Q: The target is a dienelactone hydrolase family protein from Francisella, possibly a single domain, and the starting design is a 73-residue minibinder.

Target: MFYQKSNQRLPVVIVVHGFSRSKDNMFGWGNFLASHGYFVVVPNLPFWANHSKNAEFISELINYIYSNSDYTSTINNDLALVGFSAGELATLIATSENTKVKLWIGLDPVDVGNFGSQAAKNINCPTYIIAALASAYNANNNYKDFIISLKDNTLIKINGAVHVDAE

Starting binder: GKEEKARKIIEFMKELAKRRPTRREVIRTVGLIPIALIKPEDLPIVLALLRKNGEIFGLPVIFYPNNIIDIYV

Co-folded model of the target and the binder:
Amino acid sequence: MFYQKSNQRLPVVIVVHGFSRSKDNMFGWGNFLASHGYFVVVPNLPFWANHSKNAEFISELINYIYSNSDYTSTINNDLALVGFSAGELATLIATSENTKVKLWIGLDPVDVGNFGSQAAKNINCPTYIIAALASAYNANNNYKDFIISLKDNTLIKINGAVHVDAE
Amino acid sequence: GKEEKARKIIEFMKELAKRRPTRREVIRTVGLIPIALIKPEDLPIVLALLRKNGEIFGLPVIFYPNNIIDIYV
């Protein structure tokens, strides 16, 4: 957990690492967002490539955070999910299945199979994609295949950035 | 409130623009904007900030139709 004590309840952000990574790779986001007044959770995903089970874990984590008496006086109902690379699929699926999620951000996201395309159709909150240059690491910006199904998306292209800059 | 969060983000972006930000700093700050505002009705404030002088962090920015924004690092 990354946050600064406050007299006001803090909005929640869950920041999820990419494939072959761990929570440590997202600690820069954790520290950055906490310094701006957010309650930030930076978990390890339990499965290497099972995006559906990882999304189930994220949904269970959300329920844990909002039901835990240690946090209920510290946090409010504003919840965002932020996912990097292929790890974003778990956040996208969880967003499609959990109405507590108010905002989704994909950090140089990548789709695997049709998981992203299928989940995107069921998302009803605002979405943002922050994209780096096309490369093998983002499957040549294959997010373009699922972005068309996102009802309220803003695409921000960082021309000159590479995949790991989004960590 | 949200107006105070927007003002603090603007102040942070102005401080960052006094030097050349790293690509990572640009991406993290760009991600912070929607997180701070969460609601679509706050987007005009974000867009006004992004459109000032056609630059963000002293970097060129192009706005396209259909909610596409290019930032050149």

Where do they meet?

A: The binder's second helix lies across a largely hydrophobic target surface that includes Trp29, Phe32, Tyr38, Ile105, Tyr128 and Ile130. Binder residues 67 to 73 pair with the target's Leu155 to Asn159 through backbone hydrogen bonds. All structures here are modeled, so the outcomes are predictions rather than measurements.

Q: Each mutant is compared with the baseline, the best design so far. Is the binder likely to gain or lose affinity with Arg23Met, Gly31Leu and Ile38Val?

A: Likely to lose it. Leu31 reaches a hydrophobic pocket around target Trp29, Val82 and Ile105, but Met23 gives up the salt bridge to target Asp165, and binder Arg28 loses a hydrogen bond. The added bulk may disturb the helix.

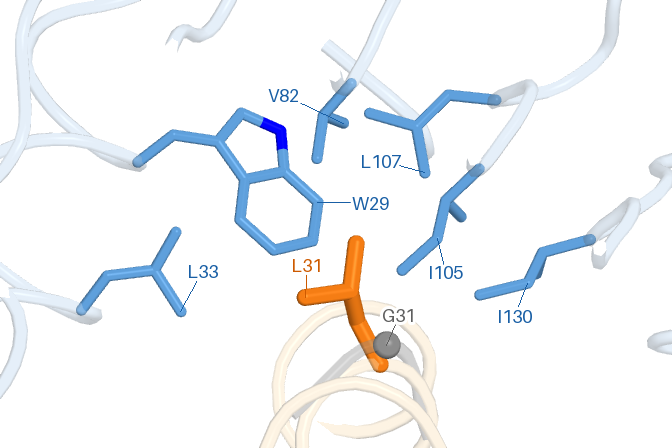
Gly31Leu near target Trp29, Val82 and Ile105, with the old side chain gray, the new one orange and target residues blue. Only one of the repeated predictions is pictured each time, with dashes for its possible hydrogen bonds; the text follows the consensus of the predictions, so the two can differ.

Q: Would Arg23Pro with Pro34Ile compromise the binder's hold?

A: Unlikely; the predicted hold tightens, and this becomes the baseline. Ile34 keeps proline's contacts with target Leu103 and Tyr128 and adds Ile105 and Ile130, plausibly filling that greasy patch better. Pro23 still touches target Asp165, so the lost salt bridge seems dispensable.

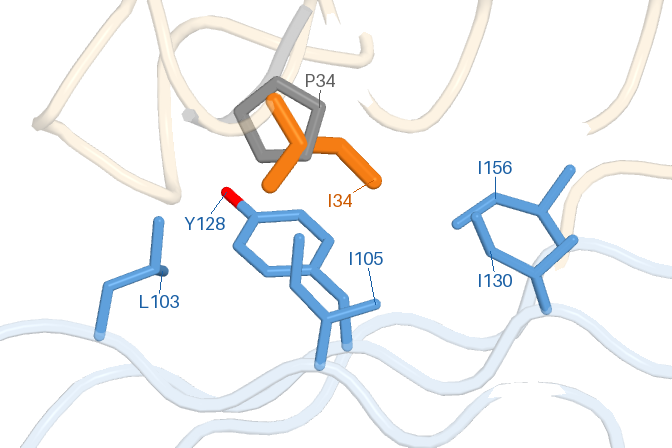
Pro34Ile among target Leu103, Ile105, Tyr128 and Ile130.

Q: Is Ile69Glu with Tyr72Leu beneficial, detrimental or neutral?

A: Strongly detrimental, by prediction. The binder shifts, and both positions lose steady contact, including residue 69's backbone bonds to target Leu155 and Lys157. A charge may be unwelcome on this hydrophobic strand.

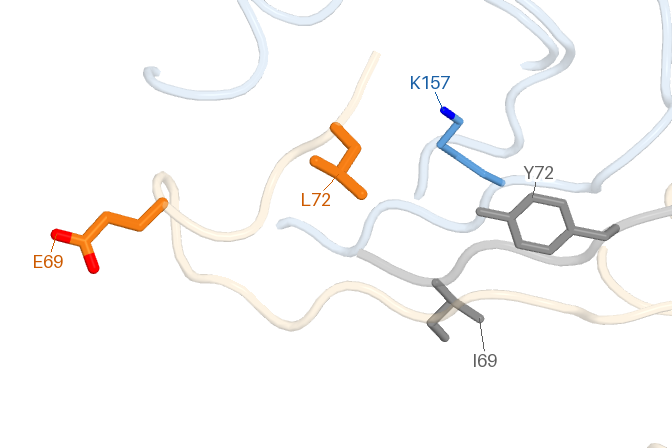
Ile69Glu and Tyr72Leu near target Lys157, with the old binder overlaid on the new pose.

Q: Does the Gly1Arg, Arg24Asn, Lys39Ile mutant retain less affinity than the baseline?

A: Yes, it is predicted to retain less. Ile39 gains contacts around target Pro11 and Leu103, Asn24 bonds to the target backbone much as arginine does, and Arg1 only grazes the target. Binder Lys5 and Ile27 each lose an aromatic partner, but no cause stands out.

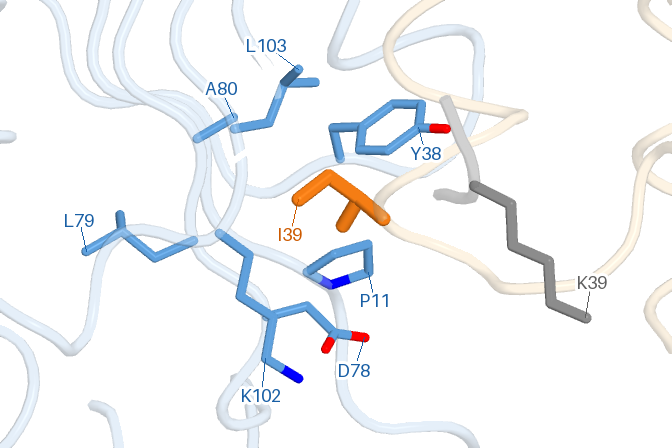
Lys39Ile near target Pro11, Asp78 and Leu103, with the old binder overlaid on the new pose.

Q: Should I expect Arg24Lys with Pro40Lys to boost binding?

A: Yes, a boost is likely, and both carry forward. Lys24 trades hydrogen bonds to the target backbone for contact with Asp165, while Lys40 loses proline's contacts. The gain may be indirect: in the binder's third helix, Val46 now meets target Tyr128 and Leu50 meets target Ile156.

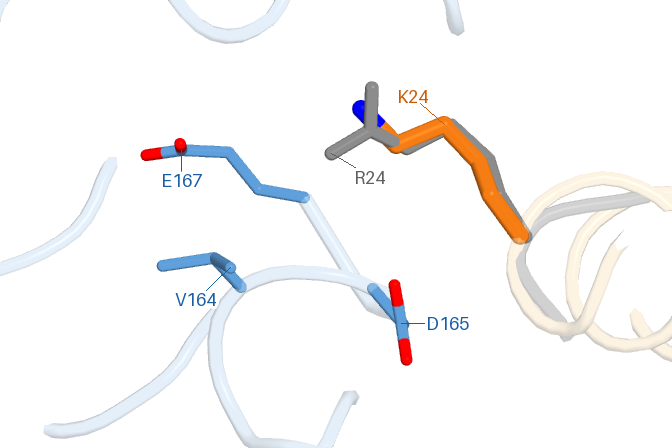
Arg24Lys beside target Val164, Asp165 and Glu167.

Q: How is affinity likely to move with Leu50Thr, Ile71Met and Tyr72Asp?

A: Likely far downward. Met71 preserves the strand contacts and Asp72 hydrogen-bonds to target Asn159, but the small, polar Thr50 leaves target Ile156, and binder Val46 leaves Tyr128. Losing that hydrophobic cover could be costly.

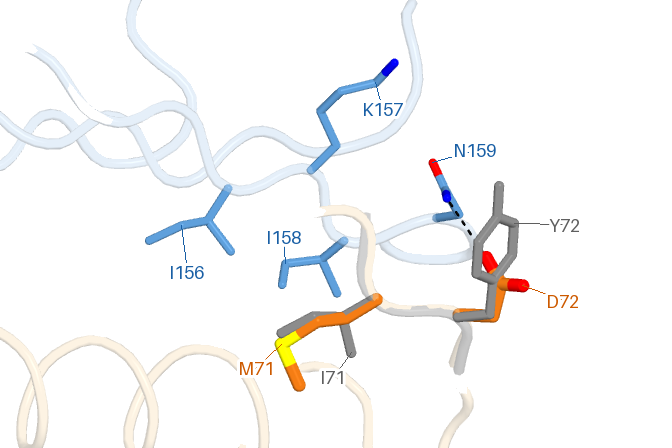
Ile71Met and Tyr72Asp along target Ile156 to Asn159.

Q: Would Lys24Met, Ile38Phe and Asn67Glu weaken the hold?

A: Yes, probably severely. Met24 and Glu67 keep their predecessors' partners, but Phe38 loses isoleucine's place against target Asp78, Leu79, Ala80 and Leu103. The ring may not fit there. Binder Val46 and Leu50 also disengage.

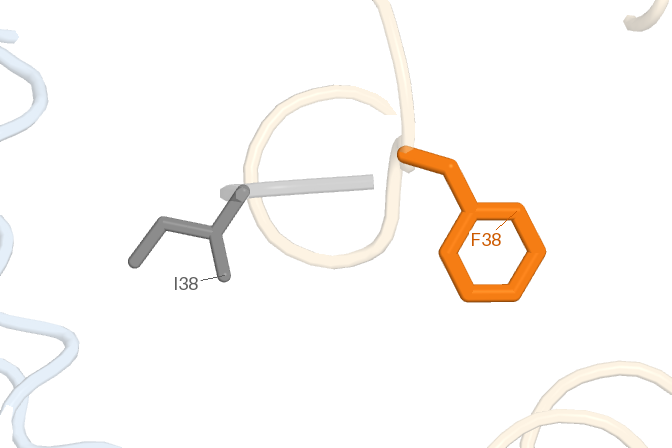
Ile38Phe, with the old binder overlaid on the new pose and no target residue close enough to draw.

Q: Which label suits Phe12Met, Ile69Met and Ile71Met: beneficial, detrimental or neutral?

A: Detrimental, with a large predicted loss. All three methionines keep the old partners, so the contacts explain little, though binder Ile34 and Ile38 lose target Leu103. Flexible side chains may support the interface less firmly.

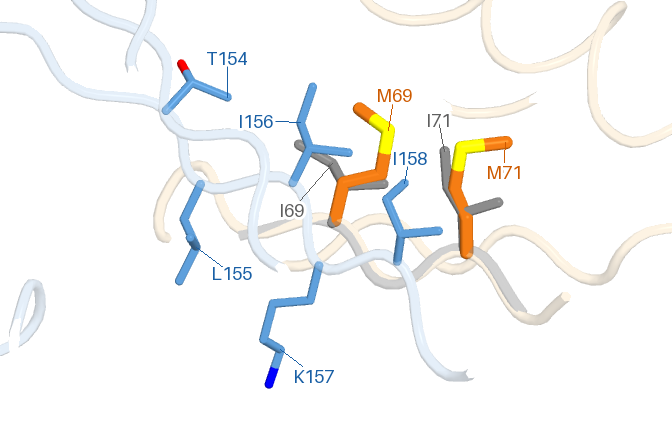
Ile69Met and Ile71Met along target Thr154 to Ile158.

Q: Is less affinity left after Thr29Asp and Gly31Leu?

A: Yes, far less is predicted. Asp29, like threonine, only brushes target Phe32. Leu31 enters the pocket again, while binder Phe12 loses target Phe32 and His36. Both Leu31 mutants fare poorly, suggesting that the helix needs glycine to sit properly.

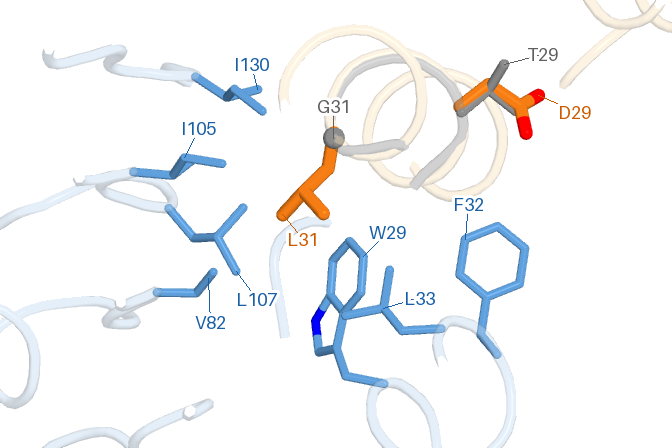
Gly31Leu and Thr29Asp near target Trp29, Phe32 and Ile105.

Q: Should I expect stronger binding from Ile27Phe with Ile35Val?

A: No, expect a decline. Phe27 reaches target Leu107 and Ala131 but loses Trp29. Val35 keeps target Tyr38 while losing Val13, Leu33 and Ile105. Either mutation could be responsible.

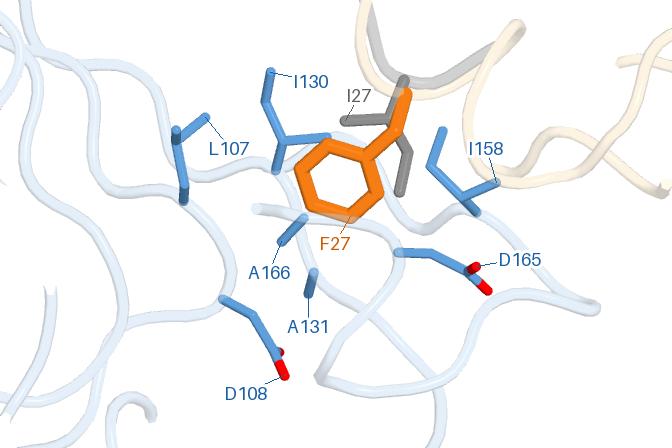
Ile27Phe among target Leu107, Ile130, Ala131 and Ile158.

Q: Are Ile38Pro and Ile68Thr likely to add or cost affinity?

A: Likely to cost it. Thr68 still touches target Leu155, but Pro38 abandons the patch around target Asp78 and Leu103, and binder Val46 and Leu50 lose contact. Proline may reshape the loop leading into their helix.

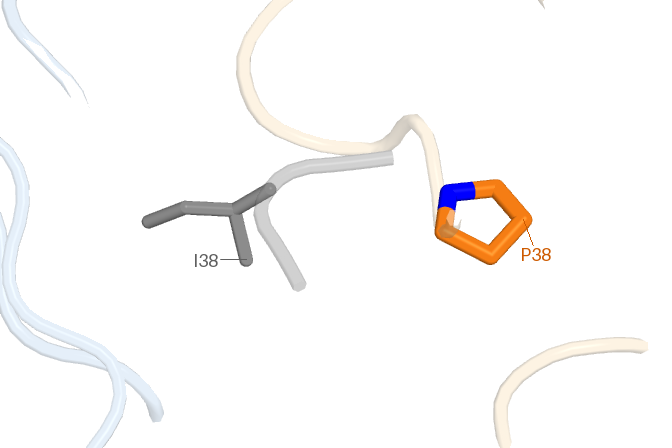
Ile38Pro, with the old binder overlaid on the new pose and no target residue within drawing range.

Q: Would Phe12Leu, Leu32Phe and Asp70Asn loosen the hold?

A: Yes, they likely would. The binder's new Phe32 adds target Tyr38, but Leu12 no longer reaches target His36, and uncharged Asn70 cannot form the salt bridge to target Lys157. Binder Val46 and Leu50 let go too.

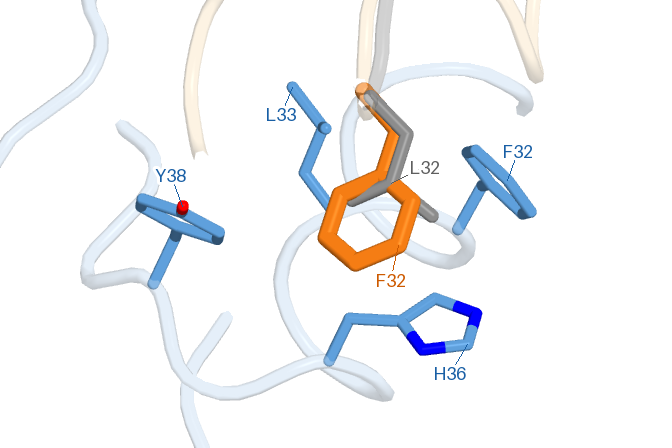
Leu32Phe beside target Phe32, Leu33, His36 and Tyr38.

Q: Beneficial, detrimental or neutral for Phe12Leu with Asp70Lys?

A: Detrimental, as modeled. Leu12 again misses target His36, and Lys70 moves from target Lys157 to Asn159, perhaps through charge repulsion. Since this mutant and the previous one share Phe12Leu, the salt bridge's value is not isolated.

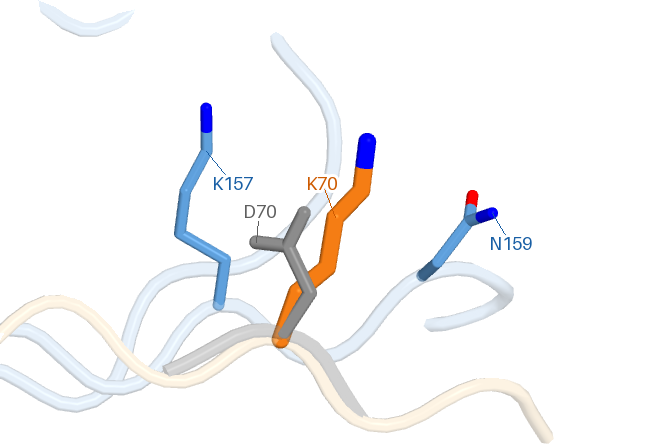
Asp70Lys near target Lys157 and Asn159.

Q: Does the Ile35Ala, Leu37Phe, Lys52Val mutant keep less affinity than the baseline?

A: No, it is predicted to hold more, and it becomes the baseline. Ala35 sheds contacts with target Val13, Leu33 and Ile105 but gains a backbone hydrogen bond to Tyr38. Phe37 and Val52 make no lasting target contact, so the gain may come from that bond or from within the binder. It also hints that Phe27, rather than the smaller Val35, causes the loss in their shared mutant.

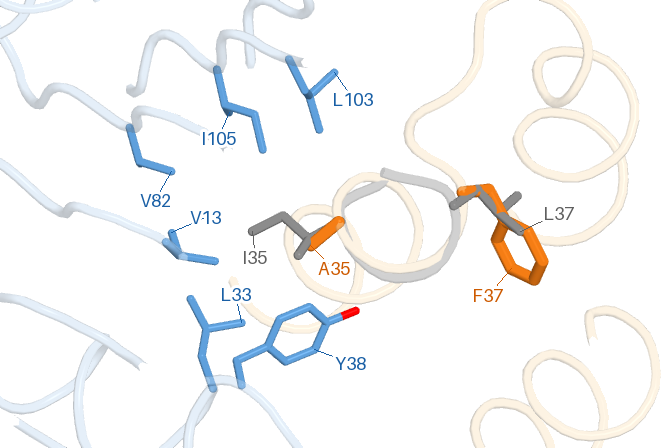
Ile35Ala and Leu37Phe near target Val13, Leu33, Tyr38 and Ile105.

Q: Should I expect a boost from Leu50Tyr with Tyr72Pro?

A: No, expect a steep decline. Tyr50 loses target Ile156, and binder Leu43 and Val46 lose Tyr128. Pro72 scarcely reaches target Asn159 and, lacking a backbone NH, may distort the strand.

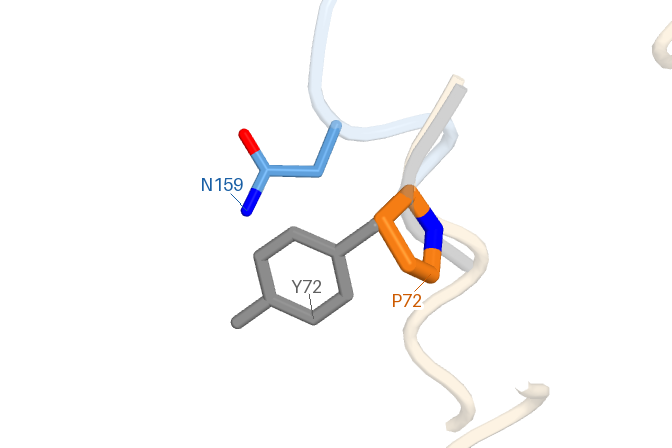
Tyr72Pro beside target Asn159.

Q: Is a gain or a loss likelier with Ile34Ala, Ile38Pro and Ile68Thr?

A: A loss is likelier. Ala34 keeps only Tyr128 of its target partners, leaving hydrophobic surface uncovered. Pro38 touches target Leu103 and bonds to Tyr128 but loses Asp78 and Lys102, while Thr68 stays on Leu155. The latter two mutations lose without Ala34 as well, so its share is unclear.

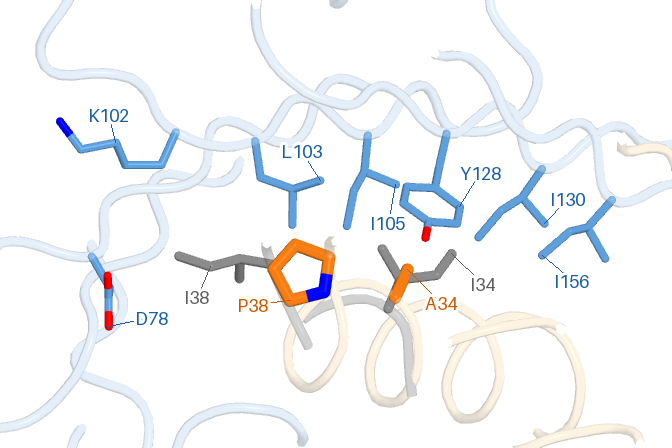
Ile34Ala and Ile38Pro near target Asp78, Leu103, Ile105 and Tyr128.

Q: Would Val30Ala, Ala36Arg and Asp70Glu compromise the hold?

A: Yes, the predicted damage is large. Ala30 largely withdraws from target Ile130 and Ile156, probably leaving a gap. Arg36 keeps the backbone bond to target Tyr38. Glu70 bonds to target Asn159 but loses the Lys157 salt bridge despite keeping its charge.

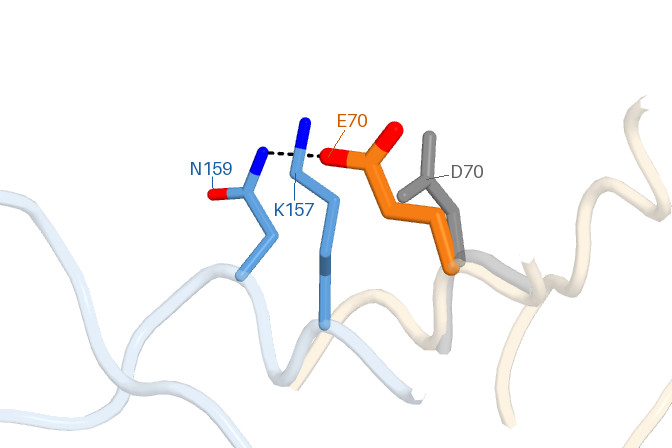
Asp70Glu near target Lys157 and Asn159.

Q: How would you label Leu50Val with Asn67Met?

A: Heavily detrimental, by prediction. Met67 keeps asparagine's contacts with target Thr154 and Leu155, but Val50 loses Ile156 and binder Val46 loses Tyr128. Smaller and larger replacements alike miss Ile156, suggesting that leucine's shape matters.

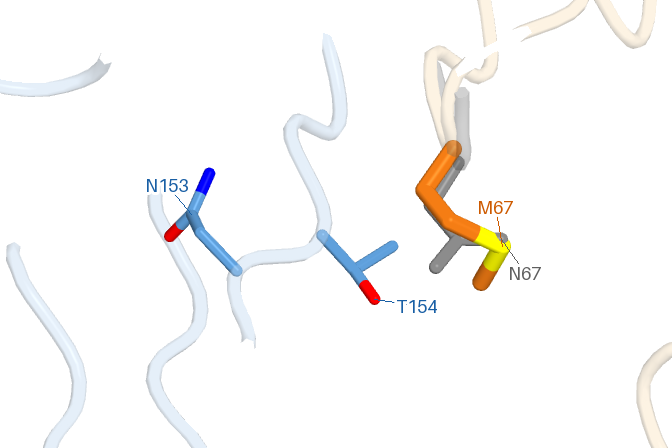
Asn67Met beside target Asn153 and Thr154.

Q: Does Ile68Val with Ile71Leu leave less affinity?

A: No, predicted affinity is about the same, and the baseline stays. Val68 still touches target Leu155. Leu71 loses target Ile156 but keeps Ile158 and both backbone bonds, which may be enough.

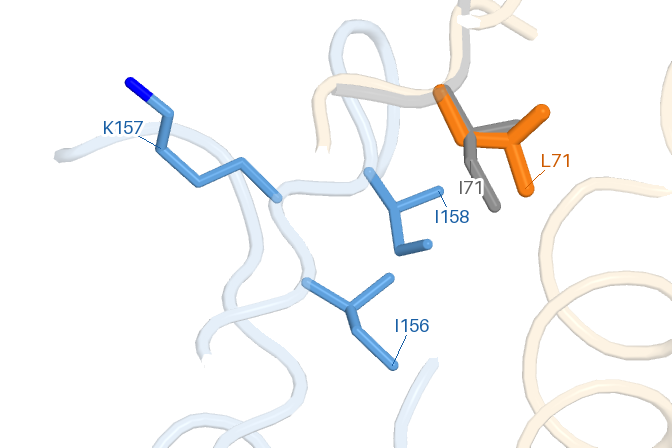
Ile71Leu beside target Ile156, Lys157 and Ile158.

Q: Which design is best overall?

A: The one combining Arg23Pro, Arg24Lys, Pro34Ile, Ile35Ala, Leu37Phe, Pro40Lys and Lys52Val. It is predicted to bind far better than the start, with a confidently modeled interface.

Final binder: GKEEKARKIIEFMKELAKRRPTPKEVIRTVGLIIAAFIKKEDLPIVLALLRVNGEIFGLPVIFYPNNIIDIYV

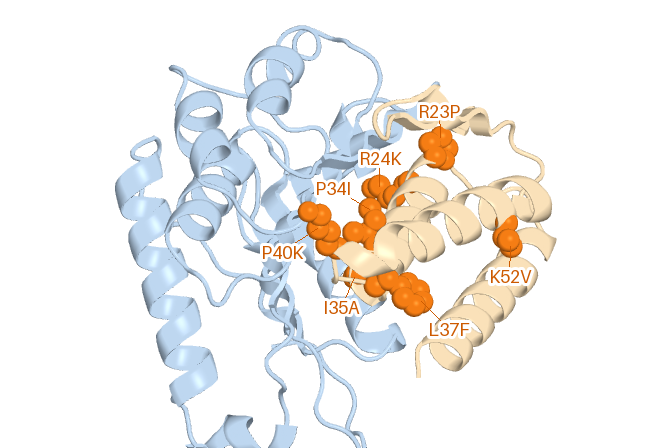
The final complex, with the target pale blue, the binder pale orange and side chains that differ from the start as orange spheres.

Q: What does this target want from a binder?

A: The predictions favor a helix with branched hydrophobic side chains, Ile27, Val30 and Ile34, around target Ile130, with glycine at binder position 31. Alanine suffices at 35, where the backbone bonds to target Tyr38. They also favor binder Phe12 against target Phe32 and His36, Ile38 by target Leu103, and Val46 and Leu50 covering target Tyr128 and Ile156.

The binder's terminal strand should keep its backbone pairing with target Leu155 to Asn159, with branched hydrophobic residues at 68, 69 and 71, tyrosine at 72, and Asp70 facing target Lys157.

The predictions discourage bulk at binder positions 27 and 31, proline or a ring at 38, replacing Leu50, and charge at 69 or proline at 72. Because mutations come in groups, each preference is an inference, and extra contacts alone do not ensure better predicted binding.